How does a binder grip a surface where charged and greasy groups lie side by side? The site on this target, a histidine kinase sequence from Planotetraspora silvatica, mixes acids, arginines and hydrophobic side chains across loops, helix and a little strand. Covering its polar groups costs them their water, so a binder must offer something in return. The binder here is a nanobody with three binding loops, CDR1 to CDR3, numbered sequentially along its chain. All structures and outcomes come from computed models, not measurements.

Target: MRARDLVSDFPTVTLDTPALEAARLLADRDLPGLIVVDDRNRPLTILPGTQVLRLAVPRYCQDDPALARVVDEAHADAFMRALGSKTVRECMPEQPRELAIAGSHATVLEMAALMARIHSPLVAVVDSGRLVGAVTLRALLDHVLAA

Starting nanobody, the first lead: QVQLVESGGGLVQAGDSLRLSCAASGRTFSIPYMAWFRQAPGKEREFVAAISWIFARTYYADSVRGRFTISKDNAKNTVNLRMNSLKSEDTAIYYCAALLRLSPSAAYNPDDYNYWGQGTQVTVSS

Problem: If you try S30W in the binder, what outcome for binding would you predict?

Solution: A predicted decline. Ser30 in CDR1 rests against the target's Pro11 and Arg29. With tryptophan there, no reliable complex emerges, perhaps because the large ring is hard to accommodate. The starting design stays in the lead.

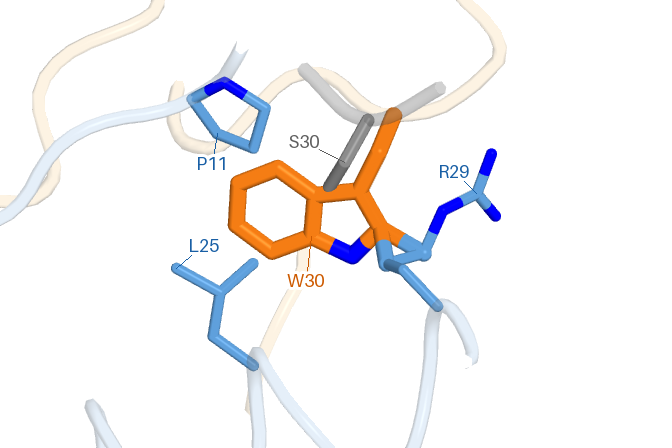
S30W near the target's Pro11, Leu25 and Arg29, with the old side chain gray, the new one orange and target residues blue. The close-ups each come from a single predicted structure, whose polar contacts are dashed; the description keeps to bonds found in a majority of the models.

Problem: Does S30A improve predicted binding to the target?

Solution: Yes, it is predicted to. Ala30 keeps serine's contacts with the target's Pro11 and Arg29, and a methyl group may suit the proline ring better than a hydroxyl. Elsewhere, the binder's Val2 and Arg27 gain backbone hydrogen bonds to the target's Asp9, and its Phe29 meets Ser8. This becomes the current lead.

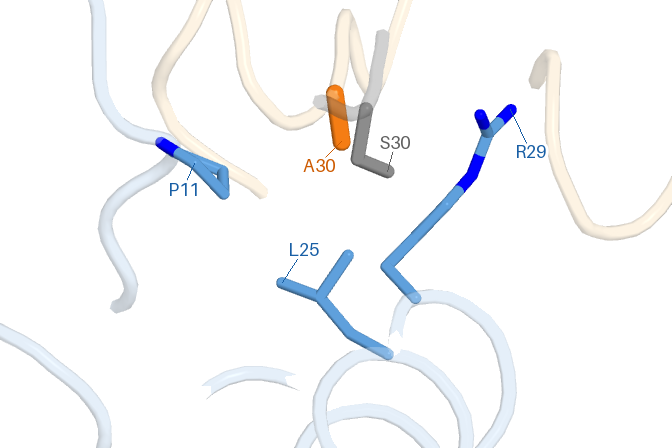
S30A near the target's Pro11, Leu25 and Arg29.

Problem: Do T28Y, P32R, F55P and S103T together weaken or strengthen the modelled association?

Solution: They weaken it greatly in the model, leaving no trustworthy pose. In the current lead, Pro32 lies against the target's Pro11 and Phe55 against Glu21 and Arg24, while Thr28 and Ser103 only graze the surface. Proline might distort CDR2, or the new arginine repel the target's Arg29, but the edits cannot be separated.

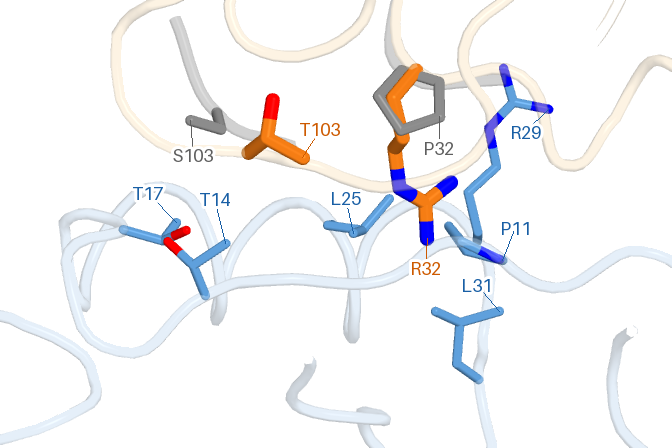
P32R and S103T, laid onto the earlier design's pose, near the target's Pro11, Thr14, Thr17 and Arg29.

Problem: Should the design with F29S, P32A and F55V be considered a downgrade from the current lead?

Solution: No, a predicted upgrade, and all three edits are kept. Binder position 29 gives up contacts with the target's Ser8, Phe10, Leu31 and Thr136 and a backbone bond to Asp9. Instead, the backbones of Ser29 and Ile31 hydrogen-bond to the target's Arg29. Ala32 leaves Pro11, Ala30 gains Asp9 and Phe10, and Val55 still meets Glu21 and Arg24. The Val2 and Arg27 bonds disappear. Smaller side chains seem to let CDR1 resettle, though no single edit can claim the credit.

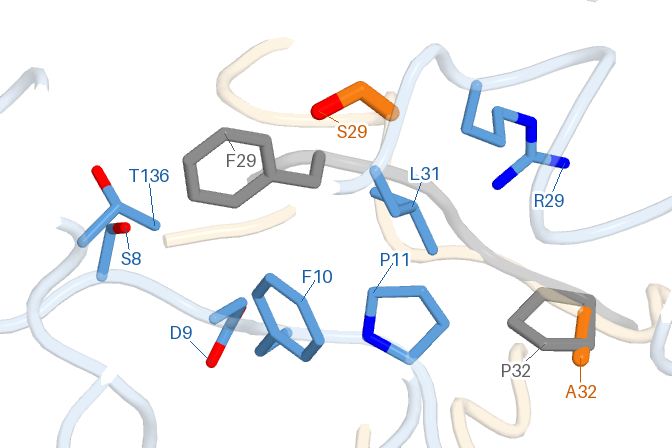
F29S and P32A near the target's Ser8, Asp9, Phe10, Pro11 and Arg29.

Problem: What would you anticipate for binding from I31V with L102Y?

Solution: A steep predicted decline, with no dependable pose. Leu102 in CDR3 nestles among the target's Val13, Thr17, Glu21 and Leu25, and its backbone bonds to Thr12 and Thr17. Tyrosine may be too large there, although the change at Ile31, whose backbone holds the target's Arg29, could also matter.

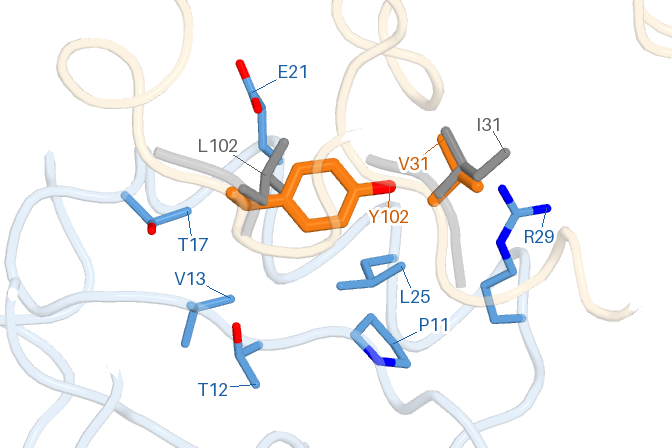
L102Y and I31V near the target's Thr12, Val13, Thr17, Glu21, Leu25 and Arg29.

Problem: Does R101I improve predicted binding?

Solution: No, it makes predicted binding much worse, and the model cannot place the binder with confidence. Arg101 in CDR3 stretches along the target's Thr14, Val37 and Asp39. Isoleucine is greasy but short, branched and uncharged, so it probably lacks the reach and polar tip that suit this acidic corner.

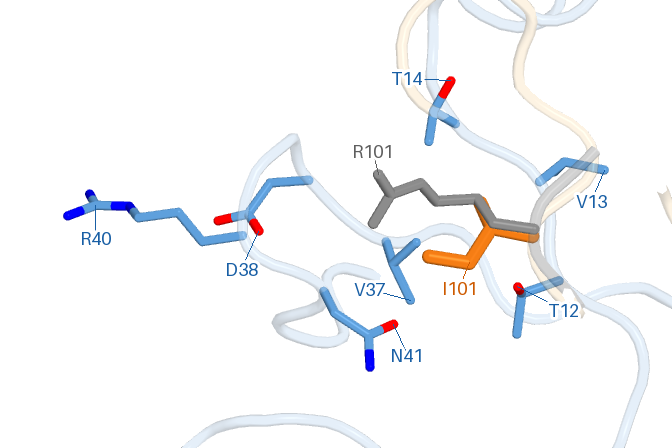
R101I near the target's Thr14, Val37, Asp38 and Asn41.

Problem: Do I31P, L102I, S103P and Y115H weaken or strengthen the modelled association?

Solution: They weaken it sharply in the model, and the pose becomes uncertain. The edits reach Ile31's link to the target's Arg29, Leu102's niche, Ser103's contact with Thr14 and Tyr115's hydrogen bond to Asp9. Prolines restrict the backbone, a plausible hazard where backbone bonds do so much, but the cause is not isolated.

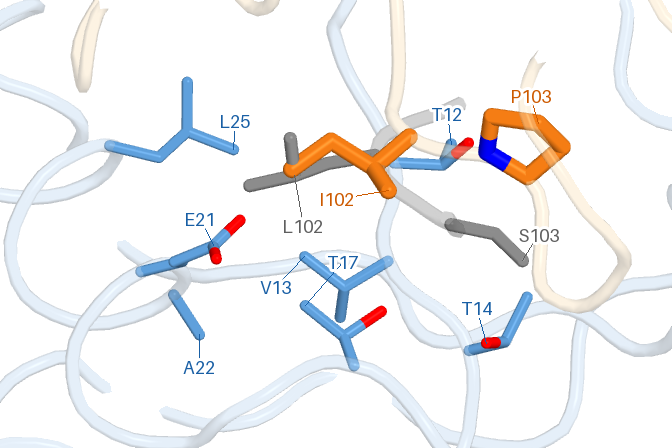
L102I and S103P, laid onto the earlier design's pose, near the target's Thr12, Val13, Thr14, Thr17 and Leu25.

Problem: Is the design with S29F, A30G, V55F and R57T a downgrade from the current lead?

Solution: Yes, a large predicted downgrade, without a credible complex. Both phenylalanines appear in earlier leads, which casts suspicion on the other edits. Glycine removes the methyl that meets the target's Asp9, Phe10 and Pro11, and threonine cannot replace the salt bridge from Arg57 in CDR2 to Glu21.

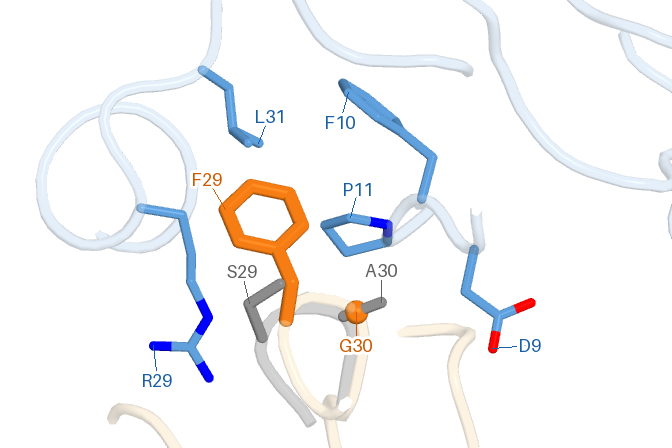
S29F and A30G near the target's Asp9, Phe10, Pro11 and Arg29.

Problem: If you try S29Y, I31A and R57Y, what would you expect for binding?

Solution: A large predicted decline, and no settled pose. Tyrosine lacks the charge with which Arg57 pairs with the target's Glu21. Ser29 and Ile31 hold the target's Arg29 through their backbones, but new side chains could still shift that loop.

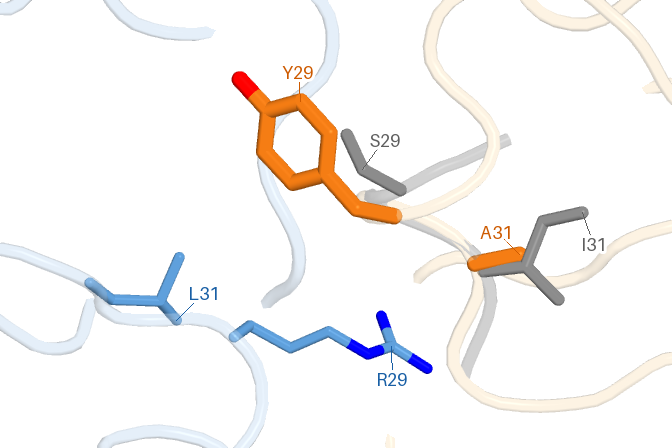
S29Y and I31A near the target's Arg29 and Leu31.

Problem: Do I31T and Y115E improve predicted binding?

Solution: No, predicted binding is far worse and the placement unreliable. Tyr115 in CDR3 leans on and hydrogen-bonds to the target's Asp9, which glutamate would be expected to repel. Threonine might also unsettle the backbone bond from Ile31 to the target's Arg29.

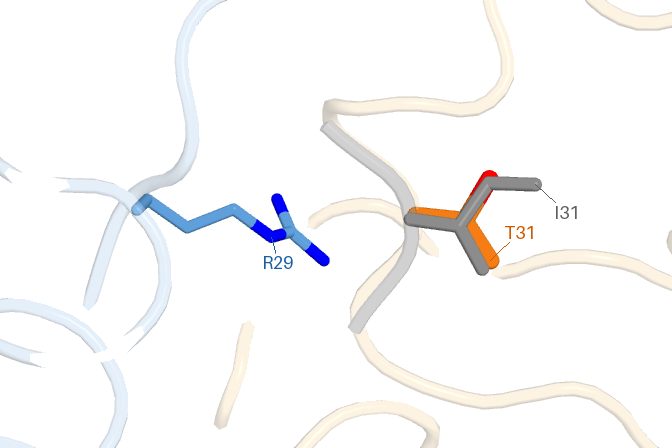
I31T near the target's Arg29.

Problem: Does A30W weaken or strengthen the modelled association?

Solution: It weakens it greatly in the model. Where Ala30 meets the target's Asp9, Phe10 and Pro11, Trp30 trades Phe10 for Arg29 and Leu31 and bonds to Asp9's backbone. Arg101 gains Thr12 but loses Asp39, Val55 loses Arg24, and Tyr115 no longer rests against Asp9. The ring appears to win local contacts by displacing the rest of the binder.

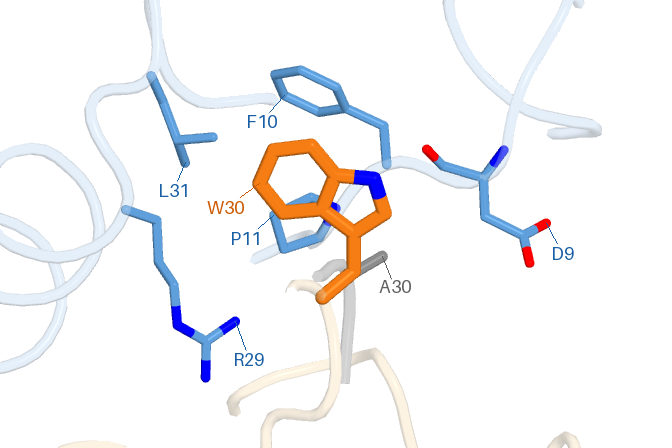
A30W near the target's Asp9, Phe10, Pro11, Arg29 and Leu31.

Problem: Should the design with R101S, S103G, D112G and Y115N count as a downgrade?

Solution: Yes, a severe predicted downgrade, with no convincing pose. CDR3 loses the long Arg101 side chain that covers the target's Thr14, Val37 and Asp39, and the Tyr115 ring beside Asp9. The glycines may loosen the loop too. Losing Arg101 alone could be enough, judging from R101I.

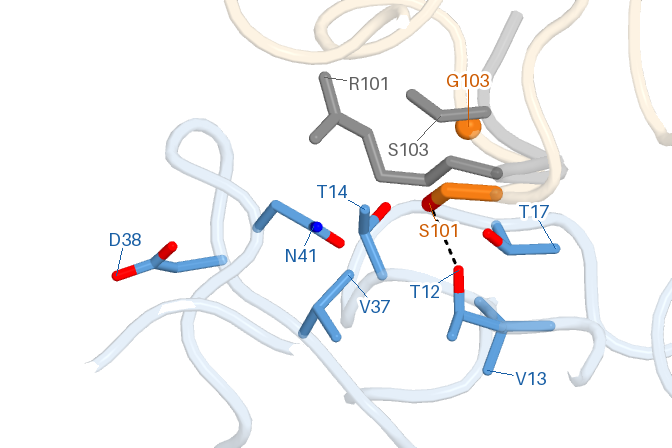
R101S and S103G near the target's Thr14, Thr17, Val37 and Asp38.

Problem: What would you anticipate for binding from A30P, I54P, S103V and D112E?

Solution: A steep predicted decline, and the model finds no firm placement. Prolines replace Ala30, beside the target's Asp9 to Pro11, and Ile54, against the helical Arg24 and Leu25. Either could bend a contacting loop. Effects from Ser103, beside Thr14, or the peripheral Asp112 cannot be excluded.

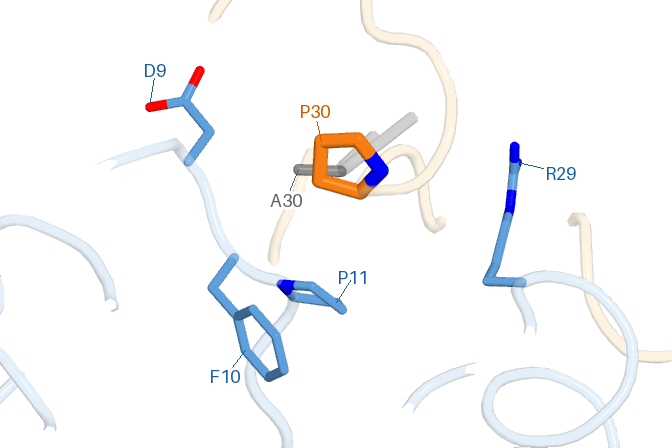
A30P near the target's Asp9, Phe10, Pro11 and Arg29.

Problem: Do V55L and Y115F improve predicted binding?

Solution: No, these modest edits make predicted binding much worse and leave the pose in doubt. Phenylalanine lacks the hydroxyl with which Tyr115 presumably bonds to the target's Asp9. Leucine reshapes the contact with Glu21 and Arg24, so either edit may be responsible.

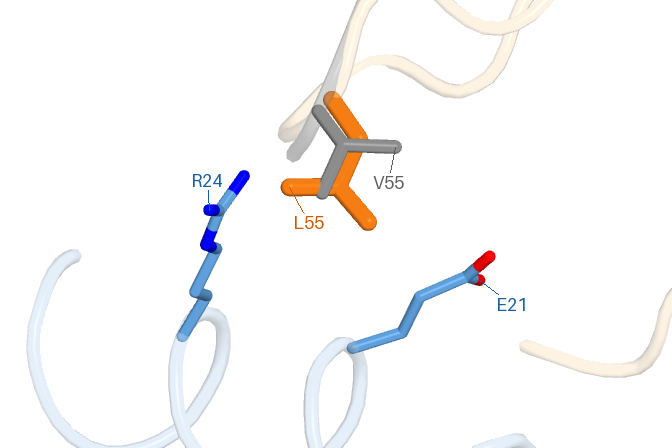
V55L near the target's Glu21 and Arg24.

Problem: Do S52N and Y108M weaken or strengthen the modelled association?

Solution: They strengthen it in the model, and both join the current lead. Ser52 in CDR2 has no lasting contact, whereas the longer Asn52 hydrogen-bonds to the target's Glu21, already Arg57's partner. That bond is the likelier explanation, since position 108 stays off the target, but neither edit is tested alone.

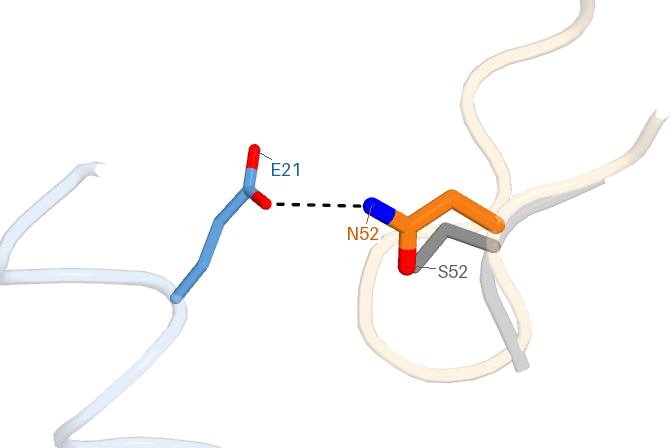
S52N near the target's Glu21.

Problem: Is the design with W53L, P104R, S105A and D111E a downgrade from the current lead?

Solution: No, a predicted upgrade, and all four edits carry forward. Leu53 only brushes the target's Arg29, as tryptophan does, and the other new residues make no steady contact. Arg101 exchanges its contact with the target's Asp39 for a hydrogen bond to Asn41. The effect may be indirect, as the edited residues' contacts do not explain it.

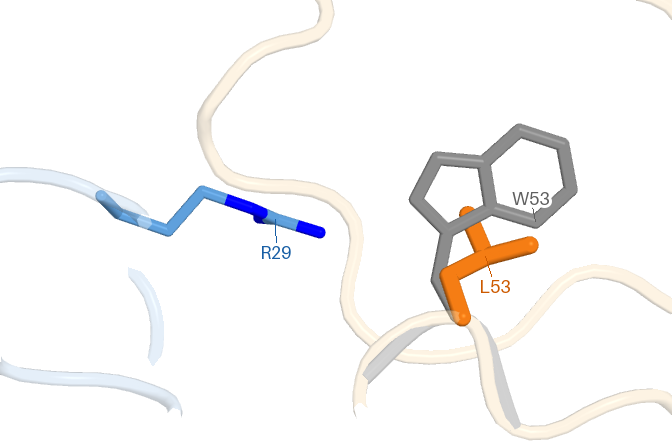
W53L near the target's Arg29.

Problem: If you try V55L with S103G, what would you expect for binding?

Solution: A large predicted decline. Leu55 adds the target's Arg24 to valine's contact with Glu21, and Gly103 skims Thr17 as well as Thr14, but Arg101 loses its bond to Asn41. Glycine may loosen CDR3. Leucine is also suspect, appearing in two poor designs, though never alone.

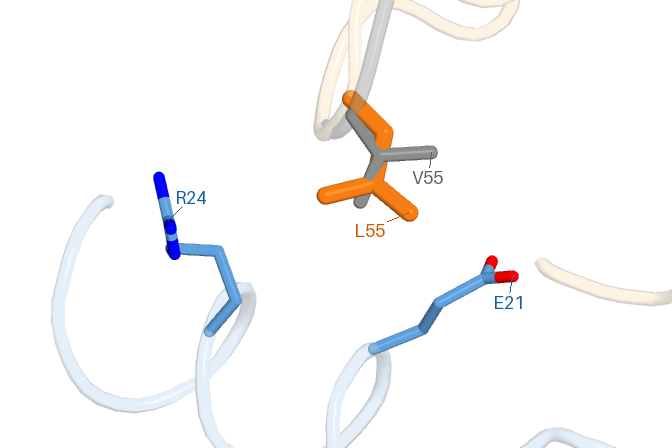
V55L near the target's Glu21 and Arg24.

Problem: Do S29N and L53K improve predicted binding?

Solution: No, predicted binding is far worse. Asn29 keeps serine's backbone bond to the target's Arg29, but Lys53 loses leucine's faint touch on that arginine, perhaps through charge repulsion. Arg101's bond to Asn41 again disappears. These small shifts do not clearly account for so large a drop.

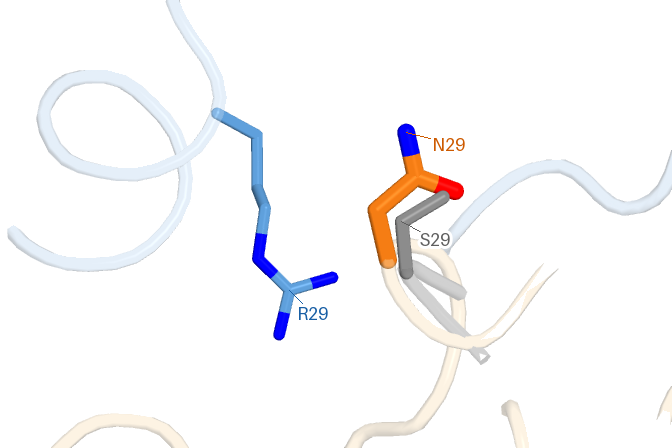
S29N near the target's Arg29.

The best design overall carries F29S, S30A, P32A, S52N, W53L, F55V, P104R, S105A, Y108M and D111E. It has a confidently modelled interface and is predicted to bind far better than the start.

Final nanobody: QVQLVESGGGLVQAGDSLRLSCAASGRTSAIAYMAWFRQAPGKEREFVAAINLIVARTYYADSVRGRFTISKDNAKNTVNLRMNSLKSEDTAIYYCAALLRLSRAAAMNPEDYNYWGQGTQVTVSS

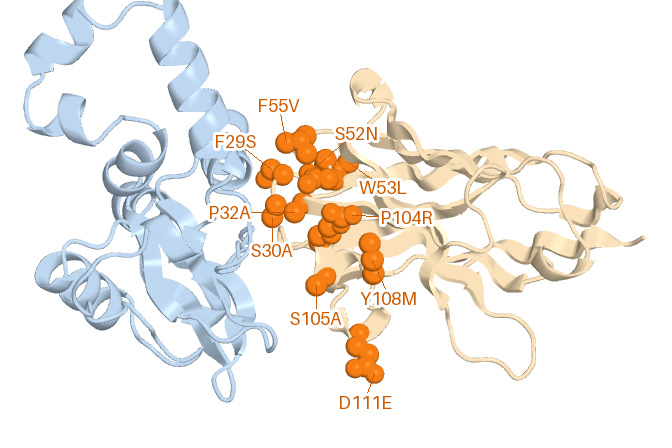
The whole final complex, with the target pale blue, the binder pale orange and side chains that differ from the start as orange spheres.

What does this target want? The predictions favor a CDR3 whose Leu100 and Leu102 pair backbone to backbone with the target's Thr12, with Leu102's side chain tucked between Val13 and Leu25. Position 101 needs length and a polar tip, as arginine provides across Thr14, Val37 and Asn41, and this is supported by a single edit. Grouped edits suggest keeping Tyr115 as a hydrogen-bond donor to Asp9.

In CDR2, the models favor Arg57's positive charge and Asn52's amide facing the target's Glu21, with hydrophobic Ile54 and Val55 against the helix. In CDR1, they favor a small alanine at position 30, with the backbones of Ser29 and Ile31 placed to meet the target's Arg29.

Avoid tryptophan at binder position 30 and shortening Arg101. On the weaker evidence of combined edits, also avoid new prolines or glycines in the contacting loops, removing Arg57's charge, and placing like charges beside the target's Asp9 or Arg29.